# Mutating a minibinder against OpS6

The target is the GST C-terminal domain of the glutathione S-transferase-like protein OpS6 from Beauveria bassiana.

Target sequence: SLQDKSLARAWLHLQMSAQAPVIGYKVWMGRTYDASQIVSANEFLTLEIKRVLGVLDKHLAKMGGPYLLGSKVSYADLAFVPHYMMLPLFVPDYDPATEYPHFAAWLAALKERPAVKKIAATKAALA

Starting binder sequence: GEEELEKELDKFRQSLEEADSEEELKEALQEFFEKMLEKFDDSEDEESEIEFLQYMLPFAEIMAVEFYDVLHRKVLKQ

Folding the sequences together gives this model.
């Protein structure tokens, strides 16, 4: 529907404006500088990563899910997967399930999709 | 297929490299996403989900490398 397309667009905008730039910058800085030079920047970017997890968690709790738009998966959900499937690399020693259980359930459901499993296997083979 | 993917990713990289301001970098992002919205409408089957993810994986890498290389080299140094 037009409402579904509008909602999907809003979530995709969050992905491109909040998820990708924050995680991307954390990775870029880690590749560019020694870890001792970027302690406070890493801490700030980690907090911003967690803030976005909270935005998603709050919405999923409110809607009941299992997906961002409701009962049917959309590209709005899938857009977040490449970054979040690698979340332990970006935020080590962190289990989001305690703080953000709806986010964690959502990501787990996405990871069980055959397409995501194939992409995850392809990514692992190239690493 | 793969040729179309590489063409769209190369266009995105070129738009980033041509950017001379933070606003132009954001415009390059928006153009890429408008193309994605145009190409991908609904998730109807496994193959369409795989194709979408094949765009989003390299997009993630571009945002971790090229985007910030351009920002720091061309925009912030000016």
């Amino acid at each position: 529907s037009l409402q579904d397309k509008s909602l999907a667009r809003a979530w995709l905008h969050l992905q491109m404006s909040a998820q990708a730039p924050v995680i991307g910058y954390k990775v870029w800085m880690g590749r560019t500088y020694d870890a001792s030079q970027i302690v406070s920047a890493n801490e700030f970017l980690t907090l911003e990563i967690k803030r976005v997890l909270g935005v998603l968690d709050k919405h999923l709790a409110k809607m009941g899910g299992p997906y961002l738009l409701g009962s049917k998966v959309s590209y709005a959900d899938l857009a977040f997967v490449p970054h979040y499937m690698m979340l332990p690399l970006f935020v080590p020693d962190y289990d989001p399930a305690t703080e953000y259980p709806h986010f964690a359930a959502w990501l787990a459901a996405l990871k069980e999709r055959p397409a995501v499993k194939k992409i995850a296997a392809t990514k692992a083979a190239l690493a | 297929g793969e040729e179309e993917l590489e063409k769209e990713l190369d266009k995105f990289r070129q738009s980033l490299e041509e950017a001379d301001s933070e606003e132009e970098l954001k415009e390059a992002l928006q153009e890429f996403f408008e193309k994605m919205l145009e190409k991908f409408d609904d998730s109807e089957d496994e193959e369409s989900e795989i194709e979408f993810l094949q765009y989003m994986l390299p997009f993630a890498e571009i945002m971790a490398v090229e985007f910030y290389d351009v920002l720091h080299r061309k925009v912030l140094k000016q």

All structures and outcomes here are computed predictions about the interface, not measurements.

## Trial 1

Binder Phe52 rests against target Tyr75, Leu78 and Ala79, and binder Leu57 against Pro82 and Ile119. Would ordering p.Phe52Asp + p.Leu57Gln give a better predicted binder?

Result: No, a far worse one. Both new side chains only graze the target. Polar groups probably suit these nonpolar surfaces poorly, though the effects are not separated.

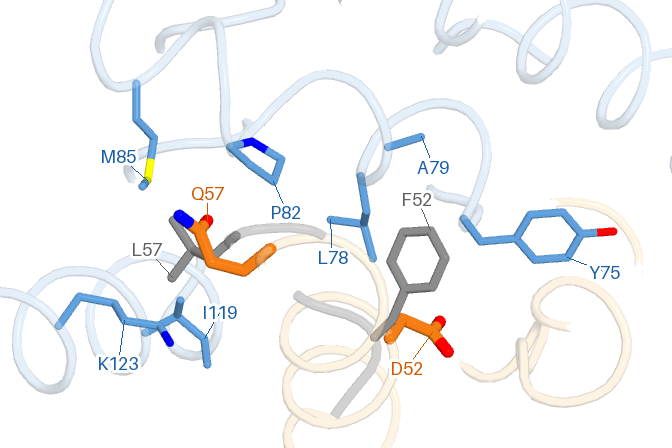
p.Phe52Asp + p.Leu57Gln near target Tyr75, Leu78, Pro82 and Ile119, with old side chains gray, new ones orange and target residues blue. These views use one predicted model apiece and draw its polar contacts as dashes; the text counts only contacts that most of the models share.

## Trial 2

Binder Phe52 covers target Tyr75, Leu78 and Ala79. Does p.Phe52Gln retain, exceed or fall short of the working design's predicted binding?

Result: It falls far short. Gln52 keeps only Leu78, suggesting that this patch needs a broad hydrophobic side chain.

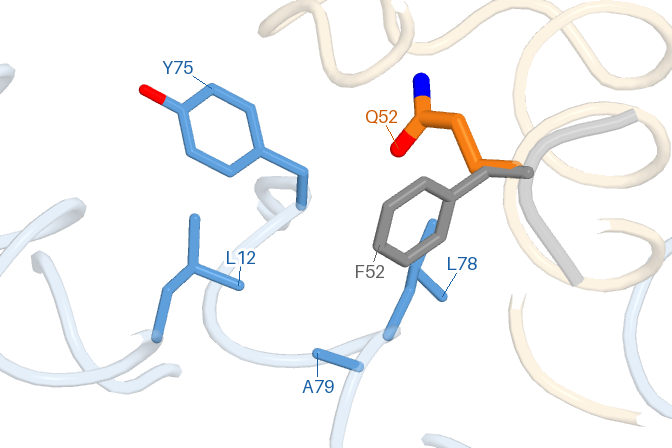
p.Phe52Gln beside target Tyr75, Leu78 and Ala79.

## Trial 3

Binder Asp69 hydrogen-bonds to target Trp28. Is predicted binding enhanced by p.Asp69Ser?

Result: No, greatly diminished. Serine keeps the hydrogen bond, while binder Ala64 leaves target Gly24. These contacts do not explain so large a drop.

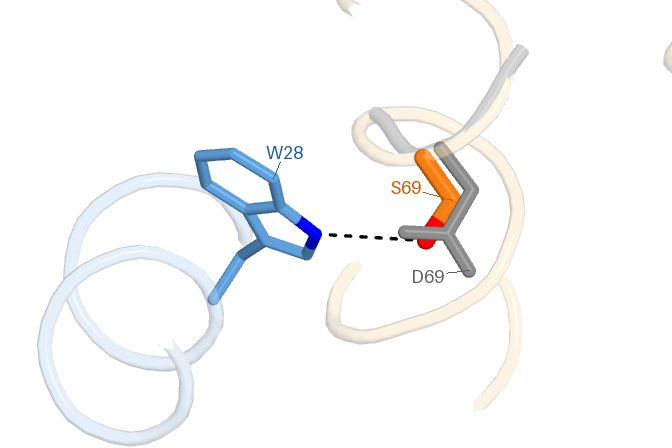
p.Asp69Ser beside target Trp28.

## Trial 4

Binder Phe40 leans on target Tyr75. Which tag fits the prediction for p.Phe40Val: better, worse or tie?

Result: Worse. Val40 makes no lasting contact, and binder Asp41 loses its salt bridge to target Lys5. Reduced coverage around Tyr75 may be costly in this version of the binder.

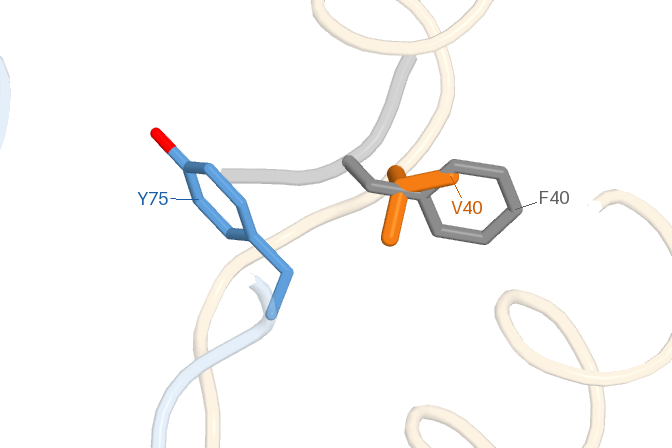
p.Phe40Val beside target Tyr75.

## Trial 5

Binder Phe40 meets target Tyr75, and binder Ala60 meets His83. Would ordering p.Phe40Leu + p.Ala60Met improve predicted binding?

Result: No, it worsens. Met60 reaches target Pro82, His83 and Met86, but Leu40 loses Tyr75 and the bridge to Lys5 disappears. Those losses may outweigh the added packing.

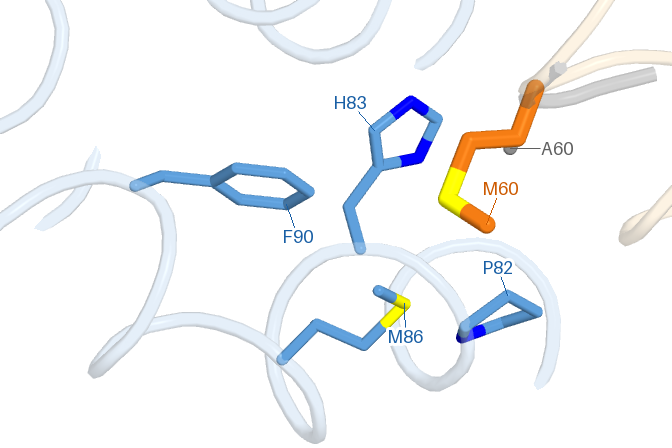
p.Ala60Met among target Pro82, His83, Met86 and Phe90.

## Trial 6

Binder Phe33 lies against target Leu12 and Met16. Does p.Phe33Val retain, exceed or fall short of the modelled binding?

Result: It roughly retains it. Val33 contacts target His13 and Met16, so a smaller nonpolar group appears sufficient.

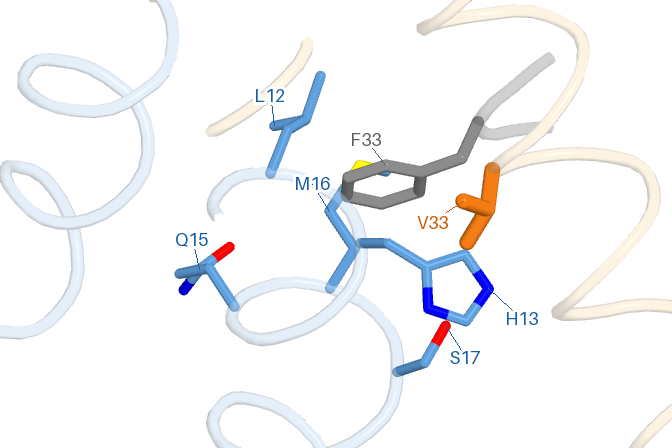
p.Phe33Val near target Leu12, His13 and Met16.

## Trial 7

Binder Tyr68 hydrogen-bonds to the backbone of target Pro21 and contacts Gly24, Tyr25 and Trp28. Does p.Tyr68Gly enhance predicted binding?

Result: Yes, and it enters the working design. Gly68 only brushes Tyr25 and Trp28, but binder Phe67 now meets Pro21, binder Asp69 nestles against Trp28, and binder Glu61 switches its salt bridge from target Lys123 to Arg31. Removing the ring may let the helix settle more favorably.

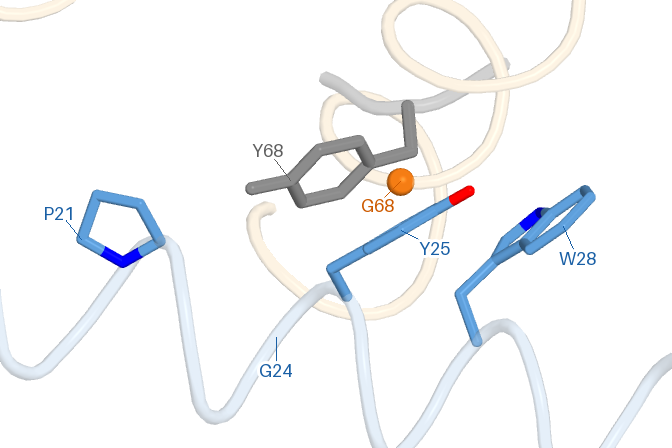
p.Tyr68Gly near target Pro21, Gly24, Tyr25 and Trp28.

## Trial 8

Binder Met63 covers target Ala20 and Pro21. Is the prediction for p.Met63Ser better, worse or a tie?

Result: Far worse. Ser63 merely skims target Gly24 and His83, binder Phe59 loses Ala20, and the bridge to Arg31 breaks. Serine is probably too short and polar for this nonpolar surface.

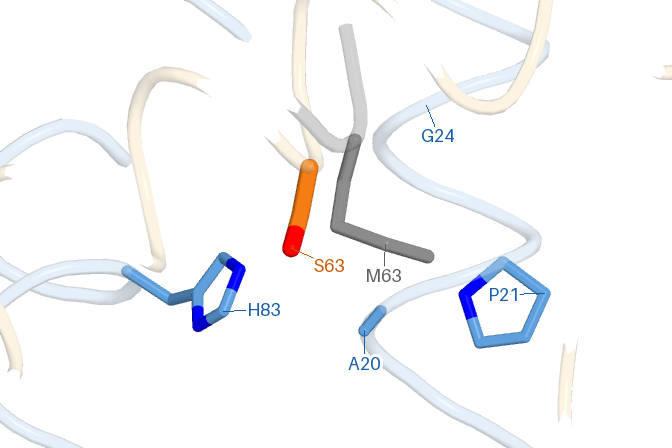
p.Met63Ser near target Ala20, Pro21, Gly24 and His83.

## Trial 9

Ser43, in a binder loop, touches target Tyr75. Would ordering p.Ser43Gly give a better predicted binder?

Result: No, a roughly equivalent one. Gly43 hardly reaches Tyr75, so the serine's contact seems dispensable.

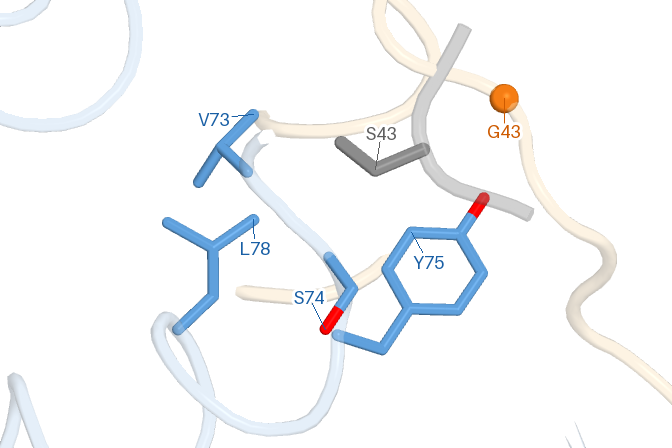
p.Ser43Gly near target Ser74 and Tyr75.

## Trial 10

Binder Leu29 grazes target Met16 and Pro21, while binder Phe40 contacts Tyr75. Does p.Leu29Phe + p.Phe40Tyr retain, exceed or fall short of the predicted binding?

Result: It falls far short. Phe29 engages Met16, and Tyr40 meets target Ser74 and Tyr75. However, binder Leu37, Glu61 and His72 lose target Arg9, Arg31 and Tyr33, respectively. Added bulk may shift the binder, but neither mutation can be singled out.

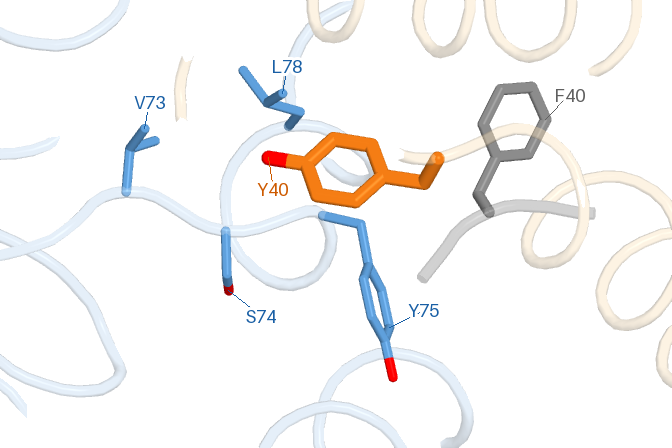
p.Phe40Tyr near target Ser74, Tyr75 and Leu78.

## Trial 11

Binder Leu37 rests against target Arg9, and binder Asp41 forms a salt bridge with Lys5. Is predicted binding enhanced by p.Leu37Ala + p.Asp41Glu?

Result: Yes, and both mutations join the working design. Ala37 touches target Arg9 and Tyr75, Glu41 bridges to Arg9 and lies against Tyr75, and binder Asp42 takes over Lys5. The smaller alanine may make room for the longer acid, although their contributions are not isolated.

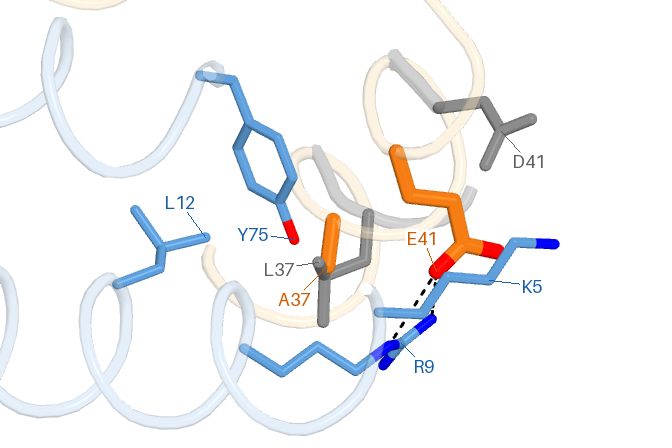
p.Leu37Ala + p.Asp41Glu near target Lys5, Arg9 and Tyr75.

## Trial 12

Binder Asp69 now sits against target Trp28. Which predicted tag suits p.Asp69Glu: better, worse or tie?

Result: Tie. Glu69 keeps the contact and adds a hydrogen bond to Trp28. Either acid seems acceptable here, in contrast to the earlier serine.

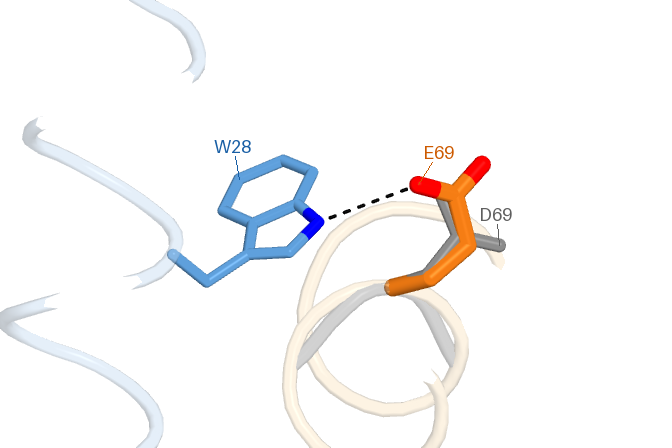
p.Asp69Glu beside target Trp28.

## Trial 13

Binder Phe33 contacts target Arg9, Leu12, His13 and Met16, and binder Ala64 touches Val27. Would ordering p.Phe33Ala + p.Ala64Thr give a better predicted binder?

Result: No, about the same. Ala33 keeps all but Arg9, while Thr64 meets target Phe90 and makes a backbone hydrogen bond with Arg31. Binder Gln30 and Glu34 engage His13, perhaps compensating for the missing ring.

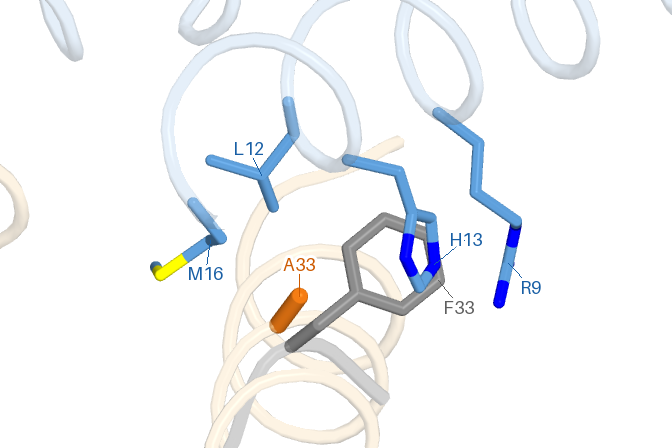
p.Phe33Ala near target Arg9, Leu12, His13 and Met16.

## Trial 14

Binder Phe59 lies over target Met16 and Ala20. Does p.Phe59Trp retain, exceed or fall short of the modelled binding?

Result: It falls short. Trp59 adds target Gln15, but binder Met36, Met56 and Glu61 lose Met16, Pro82 and Arg31, respectively. The larger ring probably displaces its neighbors.

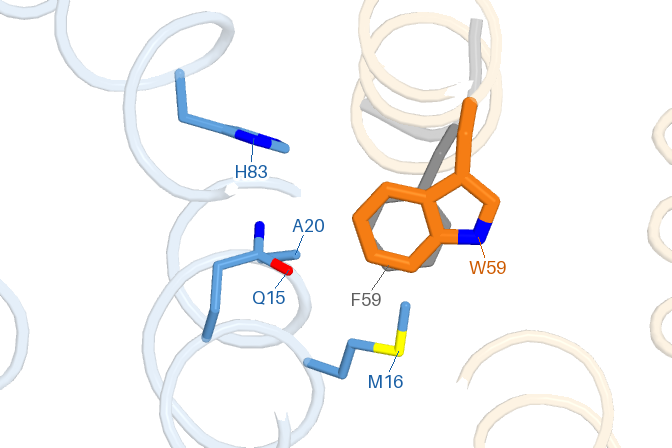
p.Phe59Trp near target Gln15, Met16 and Ala20.

## Trial 15

Binder Val65 makes only glancing contact with target Trp28 and Arg31. Does p.Val65Thr enhance predicted binding?

Result: No, it is essentially unaltered. The similarly shaped threonine stays just as peripheral, so its hydroxyl probably has little to do.

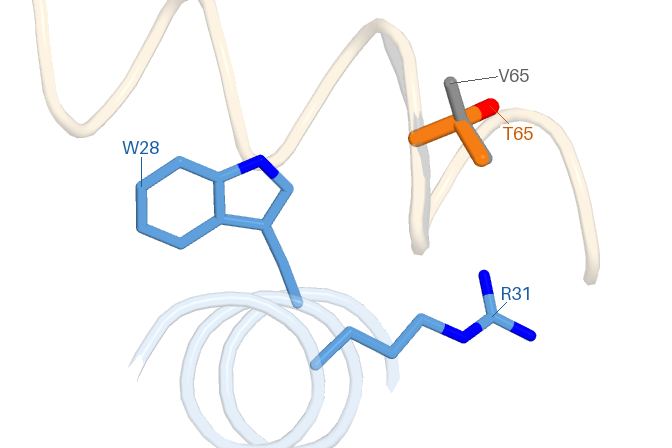
p.Val65Thr near target Trp28 and Arg31.

## Trial 16

Binder Ile50 touches target Ala115, and binder Ala64 touches Val27. Is p.Ile50Glu + p.Ala64Thr predicted to be better, worse or a tie?

Result: Worse. Glu50 keeps Ala115 and bridges to target Lys118, while Thr64 keeps Val27, reaches Phe90 and hydrogen-bonds to His83. Yet binder Met36 and Met56 lose target Met16, and binder Leu57 loses Pro82. The polar gains may not repay the lost packing. Thr64 was tolerated in another pairing, which casts suspicion on Glu50 without isolating it.

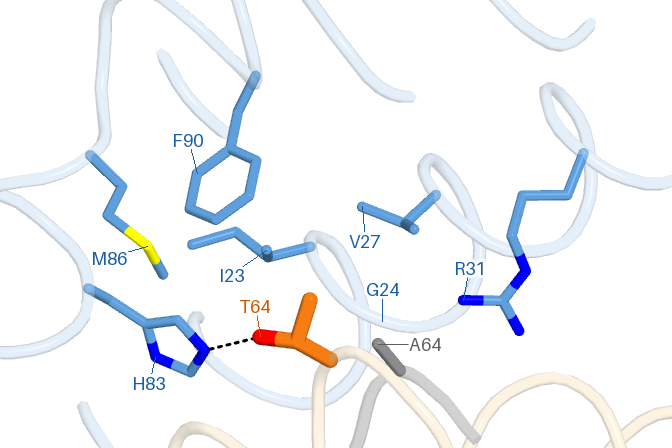
p.Ala64Thr near target Val27, His83 and Phe90.

## Trial 17

Binder Phe67 rests against target Pro21, and binder Asp69 against Trp28. Would ordering p.Phe67Tyr + p.Asp69Glu improve predicted binding?

Result: No, it stays about level. Tyr67 keeps Pro21, and Glu69 again touches and hydrogen-bonds to Trp28. Since Glu69 alone ties, the added hydroxyl appears neutral too.

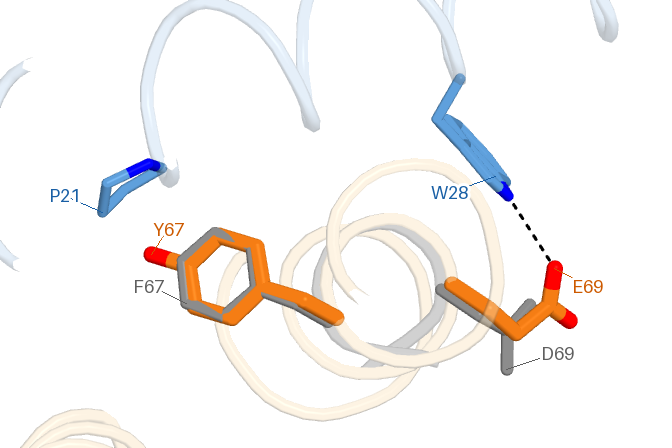
p.Phe67Tyr + p.Asp69Glu beside target Pro21 and Trp28.

## Trial 18

Binder Phe40 contacts target Tyr75, and binder Leu57 contacts Pro82 and Ile119. Does p.Phe40Gly + p.Leu57Asp retain, exceed or fall short of the predicted binding?

Result: It roughly retains it. Gly40 nearly loses Tyr75, while Asp57 keeps Ile119 and bridges to target Lys123. That bridge may offset the lost packing, or Glu41, which now also covers Tyr75, may make Phe40 less necessary.

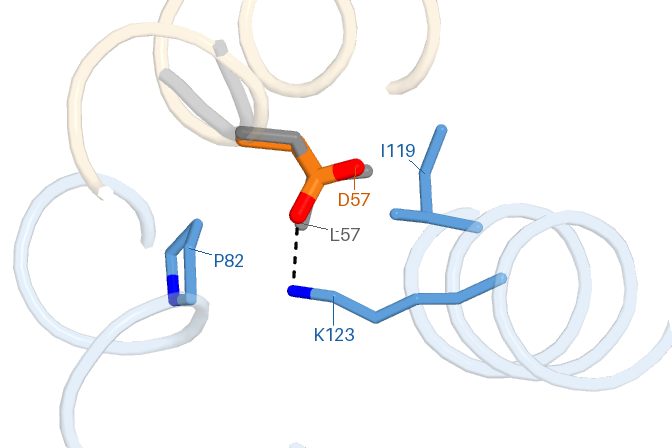
p.Leu57Asp near target Pro82, Ile119 and Lys123.

## What the target wants

The best design carries p.Leu37Ala + p.Asp41Glu + p.Tyr68Gly. It is predicted to bind better than the starting binder, with a confidently modelled interface.

Final binder sequence: GEEELEKELDKFRQSLEEADSEEELKEALQEFFEKMAEKFEDSEDEESEIEFLQYMLPFAEIMAVEFGDVLHRKVLKQ

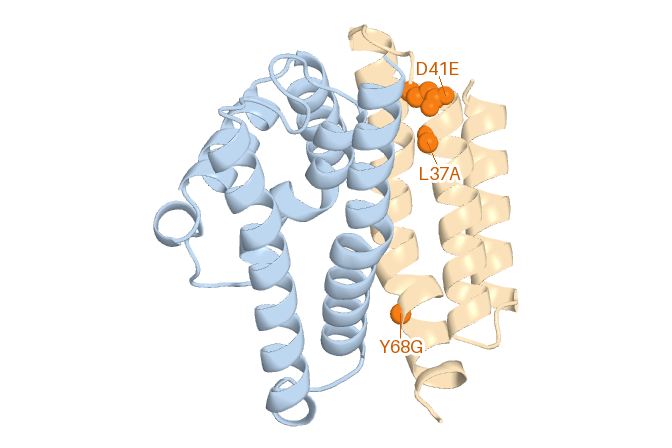
The final complex, with the target pale blue, the binder pale orange and the mutated side chains as orange spheres.

The predictions favor a hydrophobic face along the binder's third helix. The clearest needs are Phe52 against target Tyr75, Leu78 and Ala79, and Met63 against target Ala20 and Pro21. Binder Leu53 and Met56, never mutated, continue this face around target Pro82, and binder Phe59 covers Met16 and Ala20.

Around that core, the models favor acids facing basic target residues: binder Glu41 with Arg9 (introduced alongside the small Ala37), Asp42 with Lys5, and Glu61 with Arg31. Binder position 68 does better with glycine than tyrosine, and position 69 accepts either acid beside target Trp28. Binder positions 33, 43, 65 and 67 tolerate the substitutions tried.

The predictions argue against polar residues at binder positions 52 and 63, serine at 69 and tryptophan at 59. Replacing Phe40 is risky, with a tie only in the later design and alongside Asp57. New contacts are a poor bargain when they come at the expense of existing packing.